Researcher: The target is bacterial dihydrofolate reductase: MIILVAAVAKNNVIGKENDLPWYLPEDLKRFKRLTTGKTVLMGRKTYDSIIRRLGKPLPNRKNVVVTRDANFKAPEGVEIYHSLDAALAKYGNEHLFVIGGGEIYRQTIDRADKLEITHVDQQIDGDAFFPEIDEKKWKKTEEEPHEGYTFVTYERN

The starting nanobody, numbered sequentially rather than by an antibody scheme, is: QVKLEESGGGSVQTGGSLRLTCAASGRTSDISGTGWFRQAPGKEREFVSGIYSGGVPIGYADSVKGRFTISRDNAKNTVDLQMNSLKPEDTAIYYCAASDLEALTRSVKDFDYWGQGTQVTVSS

Computed backbone of the complex, before any changes:
Amino acid sequence: MIILVAAVAKNNVIGKENDLPWYLPEDLKRFKRLTTGKTVLMGRKTYDSIIRRLGKPLPNRKNVVVTRDANFKAPEGVEIYHSLDAALAKYGNEHLFVIGGGEIYRQTIDRADKLEITHVDQQIDGDAFFPEIDEKKWKKTEEEPHEGYTFVTYERN
Amino acid sequence: QVKLEESGGGSVQTGGSLRLTCAASGRTSDISGTGWFRQAPGKEREFVSGIYSGGVPIGYADSVKGRFTISRDNAKNTVDLQMNSLKPEDTAIYYCAASDLEALTRSVKDFDYWGQGTQVTVSS
């Protein structure tokens, strides 16, 4: 099961240079709760941002990084793939959480089984985007409103 | 549980310096970041500075940039705020705060653990 997890502004922005300009404490706690003990898949830029902040990979999760850089190095326990298809073939039958960035979301959304989206009620200037959620392919199955944002679960069909 | 204890507050004249220390104890291995906040009389608690456990600053409030420096000592589980060129408007209760969230903003809502605060008074 492939699950995309993202916080998305009204204008589809998901970030700007690893800056989080909105205040979503319940979303950060939800992210940790959803992904702890699971496998997370990310691009190089998302991984580098995590290392800058934490000094280590996301704890208590299998970290899978997709990059075209053949010389990319990571600590023991981090899985490196040079092809998204190879990573999805290995981990796609587990609960695999795709956590960004924009290019990885764009390449995985058509293969995903579920989207766990936080819709932020703001327009934010940014340079990374979440792909359009096609309402012909995706059905809302759960909504949890909060002040200024809503958690929405999307499932196929 | 995480417990936070601030020290180093006090009174100083304009242009003076103080160094605040936040000592963390308890289950500190889960802490991803530590921040300093301040609250002046009649005002809301505001972000001053913060630092991730990896050593990268979260940032500085515009009003303290160039005057305050945040640093951490992982061996001692302490975070320090060096405050130079102090002004009367820096007078406030300073609070240490910590978070186990893996992405942080400058919001008080990102921080679940708080110290009791230490008074800083800057006289003319």
């Amino acid at each position: 099961m492939i699950i995309l997890v993202a916080a998305v502004a009204k204008n589809n922005v998901i970030g700007k240079e690893n800056d989080l300009p909105w205040y979503l404490p319940e979303d950060l706690k939800r992210f940790k709760r959803l992904t702890t003990g699971k496998t997370v898949l990310m691009g190089r830029k998302t991984y580098d941002s995590i290392i800058r902040r934490l000094g280590k990979p996301l704890p208590n999760r299998k970290n899978v990084v997709v990059t075209r850089d053949a010389n990319f190095k990571a600590p023991e326990g981090v899985e490196i793939y040079h092809s998204l298809d190879a990573a999805l073939a290995k981990y796609g039958n587990e609960h695999l959480f795709v956590i960004g960035g924009g290019e990885i979301y764009r390449q995985t959304i058509d293969r995903a089984d579920k989207l766990e989206i936080t819709h932020v009620d703001q327009q934010i200037d940014g340079d990374a985007f979440f792909p359009e959620i096609d309402e012909k392919k995706w059905k809302k199955t759960e909504e949890e409103p909060h002040e200024g944002y809503t958690f929405v679960t999307y499932e196929r069909n | 549980q995480v417990k936070l204890e601030e020290s180093g507050g006090g009174s100083v004249q304009t242009g003076g310096s103080l160094r605040l220390t936040c000592a963390a104890s308890g289950r500190t291995s889960d802490i991803s970041g530590t921040g300093w906040f301040r609250q002046a009389p009649g005002k809301e608690r505001e972000f001053v500075s913060g630092i991730y456990s990896g050593g990268v600053p979260i940032g500085y409030a515009d009003s303290v940039k160039g005057r305050f420096t945040i640093s951490r000592d992982n061996a001692k589980n302490t975070v320090d705020l060096q405050m130079n060129s102090l002004k009367p408007e820096d007078t406030a209760i300073y609070y240490c705060a910590a978070s186990d969230l893996e992405a942080l903003t400058r919001s008080v809502k990102d921080f679940d653990y708080w110290g009791q605060g230490t008074q800083v008074t800057v006289s003319s």

Modeller: Every structure and binding outcome here is a computed prediction, not a measurement.

Researcher: What does S53→R/S107→I do to the binder?

Modeller: It ranks lower than the starting reference. S53 in CDR2 hydrogen-bonds to the backbone of target L54, and S107 in CDR3 rests against target Y23. Larger side chains may crowd these spots, but the mutant has no reliable placement to confirm that.

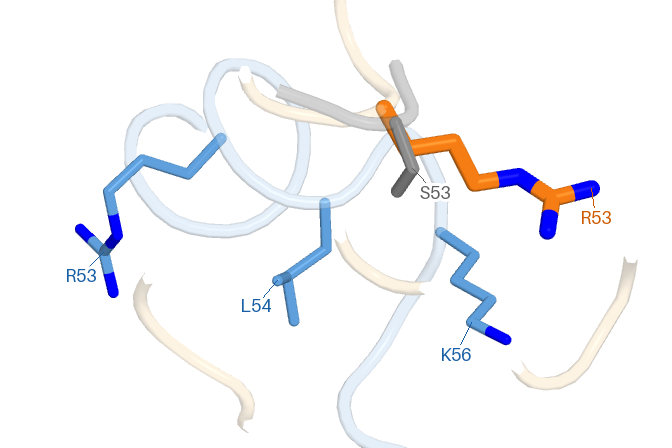
Binder S53→R near target R53, L54 and K56, with the old side chain gray, the new orange and the target blue. These views use one predicted model apiece and draw its polar contacts as dashes; the discussion ignores those that don't recur across predictions.

Researcher: And S53→E/L101→G/D110→E?

Modeller: Computed binding goes down, with no trustworthy pose. Glutamate cannot donate serine's hydrogen bond, and glycine removes the CDR3 side chain lying against target L28 and K29. Either could matter, while D110 only grazes target P25 and L28.

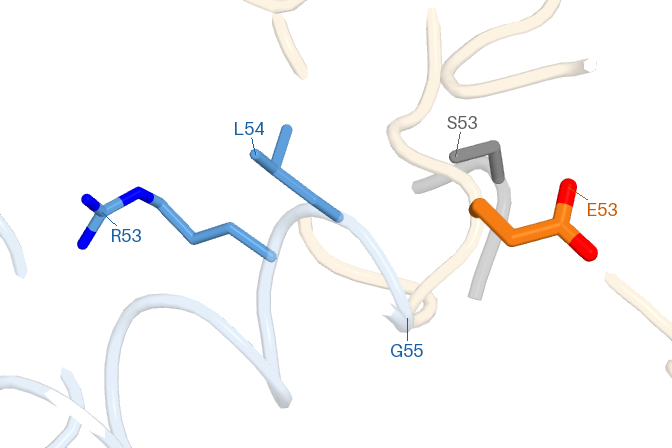
Binder S53→E beside target R53, L54 and G55.

Researcher: What about S53→N/L101→F/K109→L?

Modeller: The predicted effect is negative. All three replace contacting residues, including K109 against target P25. Phenylalanine may fit leucine's space poorly, but the uncertain pose leaves the cause open.

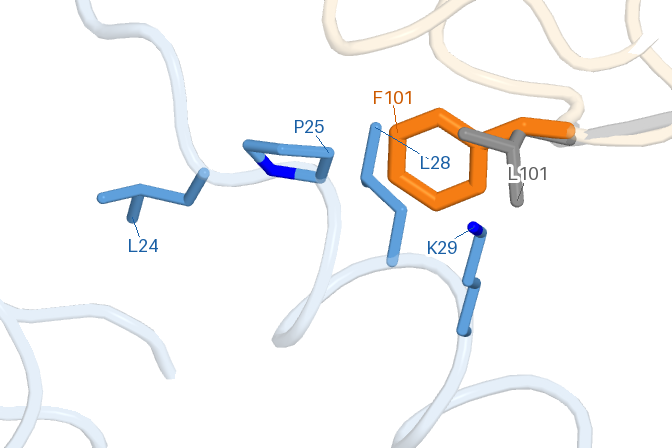
Binder L101→F, overlaid on the earlier pose, near target L24, P25, L28 and K29.

Researcher: How does E102→R/L104→W/D110→E fare in CDR3?

Modeller: It ranks lower and finds no convincing pose. E102 forms a salt bridge with target R61, a backbone hydrogen bond with R53, and contacts with L54 and L58. Reversing its charge among arginines is a plausible cause, though the other mutations may contribute. L104 has no stable contact to lose.

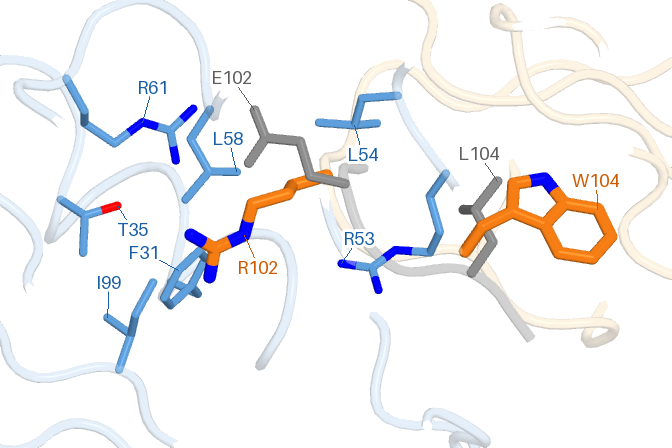
Binder E102→R/L104→W, overlaid on the earlier pose, near target F31, R53, L54 and R61.

Researcher: What happens with S32→L/A103→F/K109→E?

Modeller: Computed binding goes up, making this the reference. In CDR1, L32 settles against target L54 and P59, where serine made little contact. F103 reaches target N18, L20, L28 and R53, far beyond alanine's reach. E109 trades lysine's contact with target P25 for a backbone hydrogen bond with K29. Added nonpolar packing may help, but the mutations share the credit.

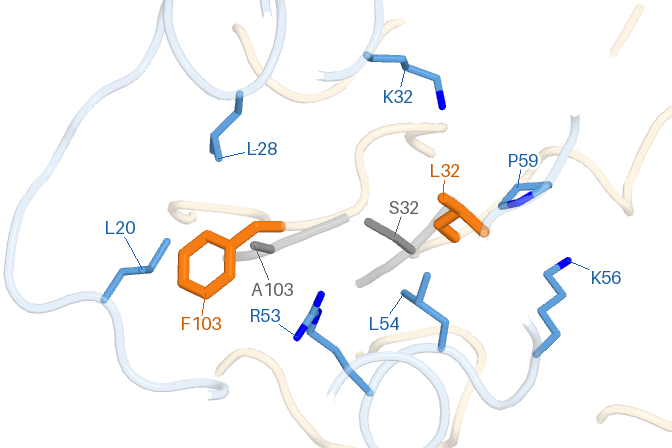
Binder A103→F/S32→L among target L20, L28, R53, L54 and P59.

Researcher: Next, P57→V/D110→M?

Modeller: This mutant ranks much higher and becomes the reference. Position 57 in CDR2 stays clear of the target, while M110 lies against target P25 and L28, which aspartate did not hold. Salt bridges also rearrange: binder D100 and D112 gain them, and E102 loses its own. Covering the nonpolar patch is a likely benefit, although valine could act indirectly.

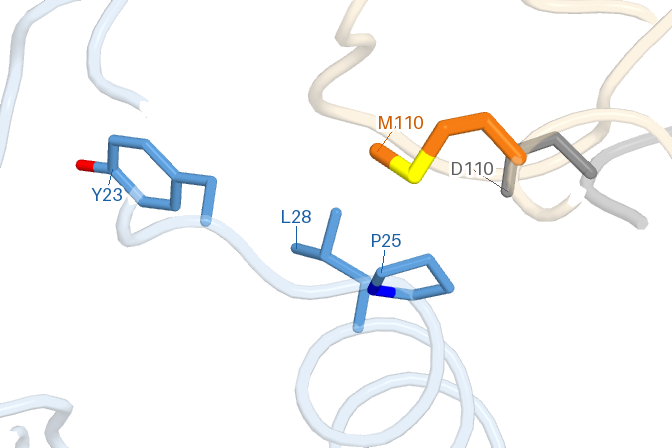
Binder D110→M beside target Y23, P25 and L28.

Researcher: And G54→S/M110→D?

Modeller: Computed binding drops sharply, and the placement becomes unreliable. The backbone of G54 in CDR2 hydrogen-bonds to the backbone of target R53 and L54, perhaps in a geometry that needs glycine. Aspartate also replaces the methionine just gained, so there are two suspects.

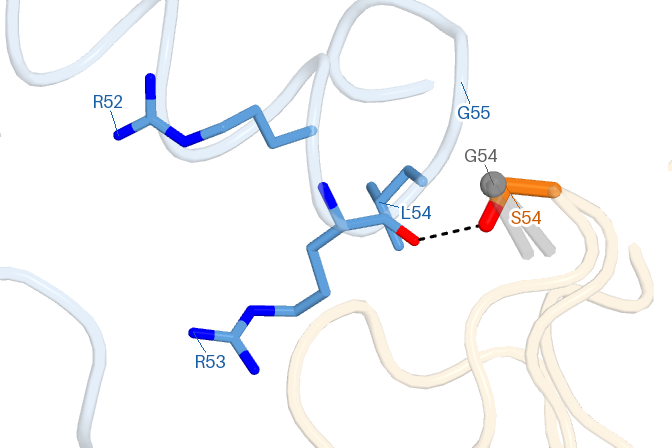
Binder G54→S beside target R52, R53, L54 and G55.

Researcher: What about Y52→V/G54→S/L101→V?

Modeller: It ranks far lower, again without a dependable pose. Valines shorten the side chains that meet target R53, L28 and K29. G54→S appears in both of these steep declines, which is suggestive but does not isolate it.

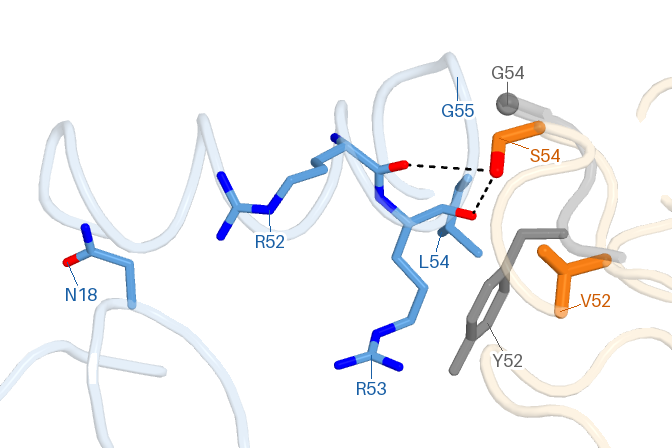
Binder G54→S/Y52→V near target R52, R53, L54 and G55.

Researcher: How does L32→F/L101→R/E102→K compare?

Modeller: It is predicted to destabilize the complex greatly. L32 meets target L54 and P59, while L101 and E102 sit beside target K29 and R53. Adding positive charges there probably causes repulsion, though no credible pose shows the new contacts.

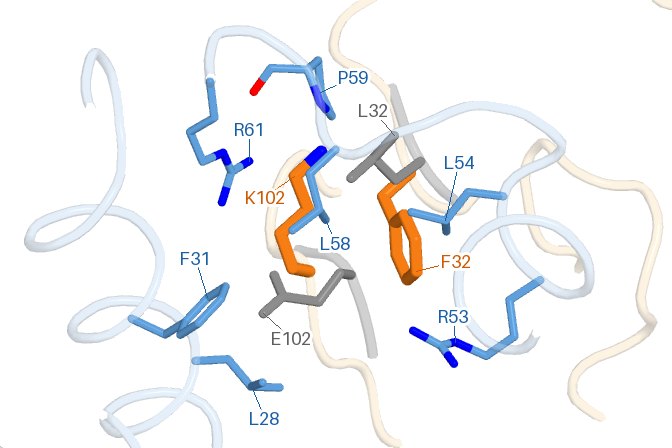
Binder E102→K/L32→F, overlaid on the earlier pose, near target F31, R53, L54 and P59.

Researcher: And M110→T alone?

Modeller: The predicted effect is positive, and threonine is carried forward. It keeps the contact with target P25 but gives up L28. Binder E102 gains a salt bridge with target R53, while D112 loses one with K29. Evidently a long nonpolar side chain is unnecessary here, though the contacts do not clearly explain the gain.

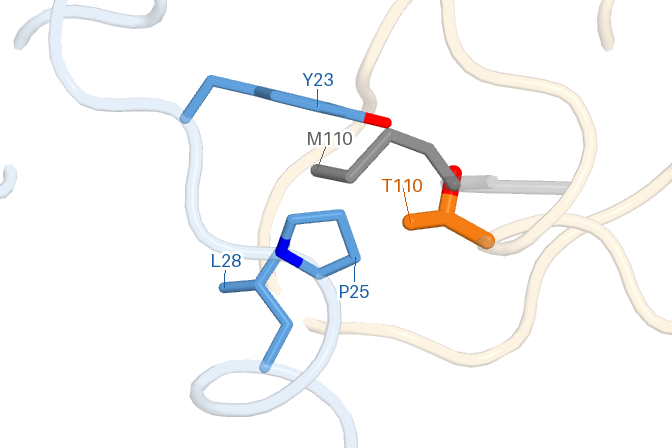
Binder M110→T beside target Y23, P25 and L28.

Researcher: What does S29→N/V56→L/E109→P do?

Modeller: Computed binding falls steeply. N29 in CDR1 keeps the backbone hydrogen bond with target K56, but L56 loosens valine's contact with target R52. P109 loses target P25 and the hydrogen bond with K29, only brushing Y23. The binder shifts, and its I31 and E102 lose backbone hydrogen bonds. Proline's rigid ring and missing amide hydrogen may be responsible.

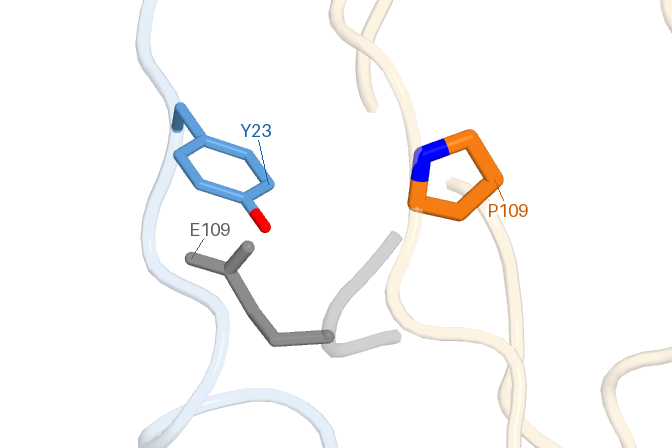
Binder E109→P near target Y23, with the old binder overlaid on the new pose.

Researcher: And V56→Q/S107→L/T110→E?

Modeller: The predicted effect is strongly negative. Q56 moves from target R52 to R53, L107 gains target Y23 and P25, and E110 retains P25. Meanwhile binder I31, Y52 and L101 lose contacts with target K56, L54 and K32, respectively. New packing apparently fails to offset the disturbance elsewhere.

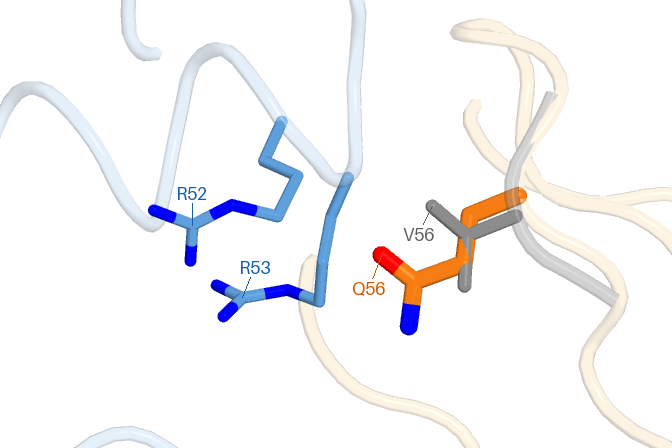
Binder V56→Q beside target R52 and R53.

Researcher: What about S53→V/L101→Q/F103→Q?

Modeller: It ranks much lower. V53 touches target L54 without serine's hydrogen bond. Q101 loses leucine's hold on target L28, K29 and K32, and Q103 keeps L28 and reaches L20 but loses R53. CDR1 also loses hydrogen bonds with target K56 and N60. Polar amides seem poor substitutes on this greasy surface.

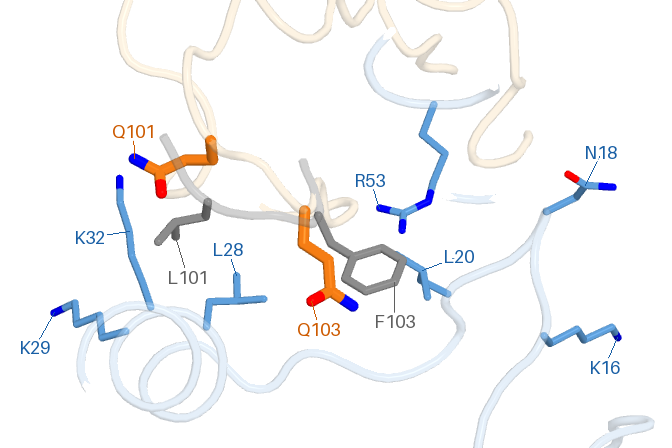
Binder F103→Q/L101→Q near target L20, L28, K29, K32 and R53.

Researcher: How does D30→N/Y52→H fare?

Modeller: Computed binding goes down. N30 in CDR1 still hydrogen-bonds to target N60, and H52 still meets target R53 and L54, so the contacts do not explain it. The lost negative charge or smaller ring might.

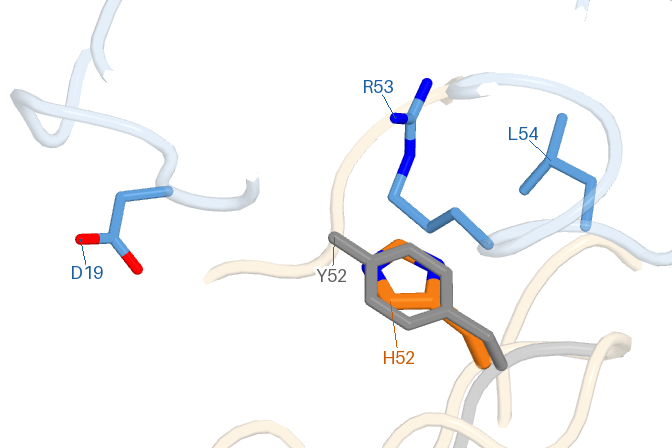
Binder Y52→H near target D19, R53 and L54.

Researcher: And L32→S/F103→Y/D112→E?

Modeller: It is predicted to stabilize the complex and becomes the reference. Y103 keeps target L28 and R53 and adds Y23. S32 retains target L54 but drops P59, and position 112 has no lasting contact before or after. Binder S53 loses its hydrogen bond. Tyrosine's extra reach may drive the gain, and leucine at 32 appears dispensable.

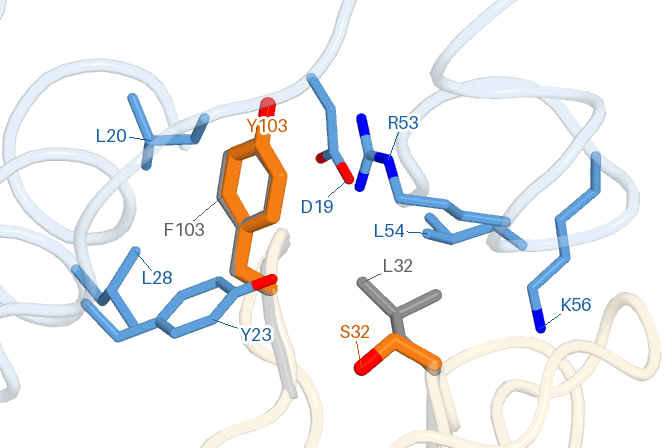
Binder F103→Y/L32→S among target Y23, L28, R53 and L54.

Researcher: Which design is best overall?

Modeller: That last mutant, which ranks far above the start and has a confidently predicted interface. It carries P57→V/A103→Y/K109→E/D110→T/D112→E: QVKLEESGGGSVQTGGSLRLTCAASGRTSDISGTGWFRQAPGKEREFVSGIYSGGVVIGYADSVKGRFTISRDNAKNTVDLQMNSLKPEDTAIYYCAASDLEYLTRSVETFEYWGQGTQVTVSS

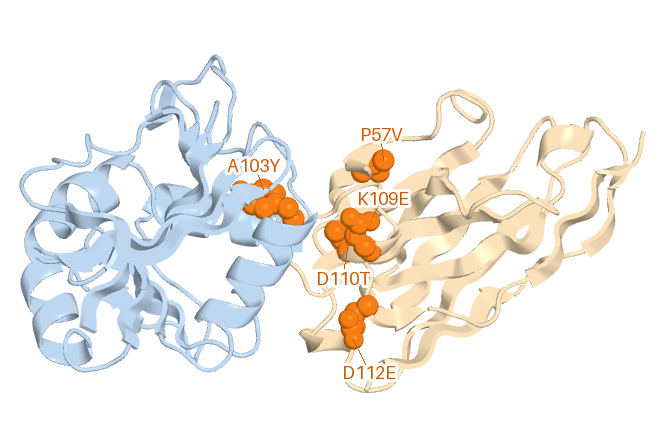
The final complex, with the target pale blue, the binder pale orange and side chains differing from the start as orange spheres.

Researcher: What does this target want from a binder?

Modeller: The predictions favor a CDR3 that combines nonpolar packing with acidic groups. That means leucine at 101 against target L28, K29 and K32, an aromatic ring at 103 against L28 and R53, and D100 and E102 pairing with target K32 and R53. Binder T105 covers target Y23, while E109 and a compact T110 meet P25.

In CDR2, they favor Y52, a small residue at 53, G54 and V56 along target R52 to L54. Binder residues 29 to 31 supply hydrogen bonds to target K56 and N60.

They disfavor positive charge at binder positions 101 and 102, replacing L101 or G54, glutamine at 103 and proline at 109. These cautions all come from combined mutations, so each is less certain than the isolated preference for threonine over methionine at 110.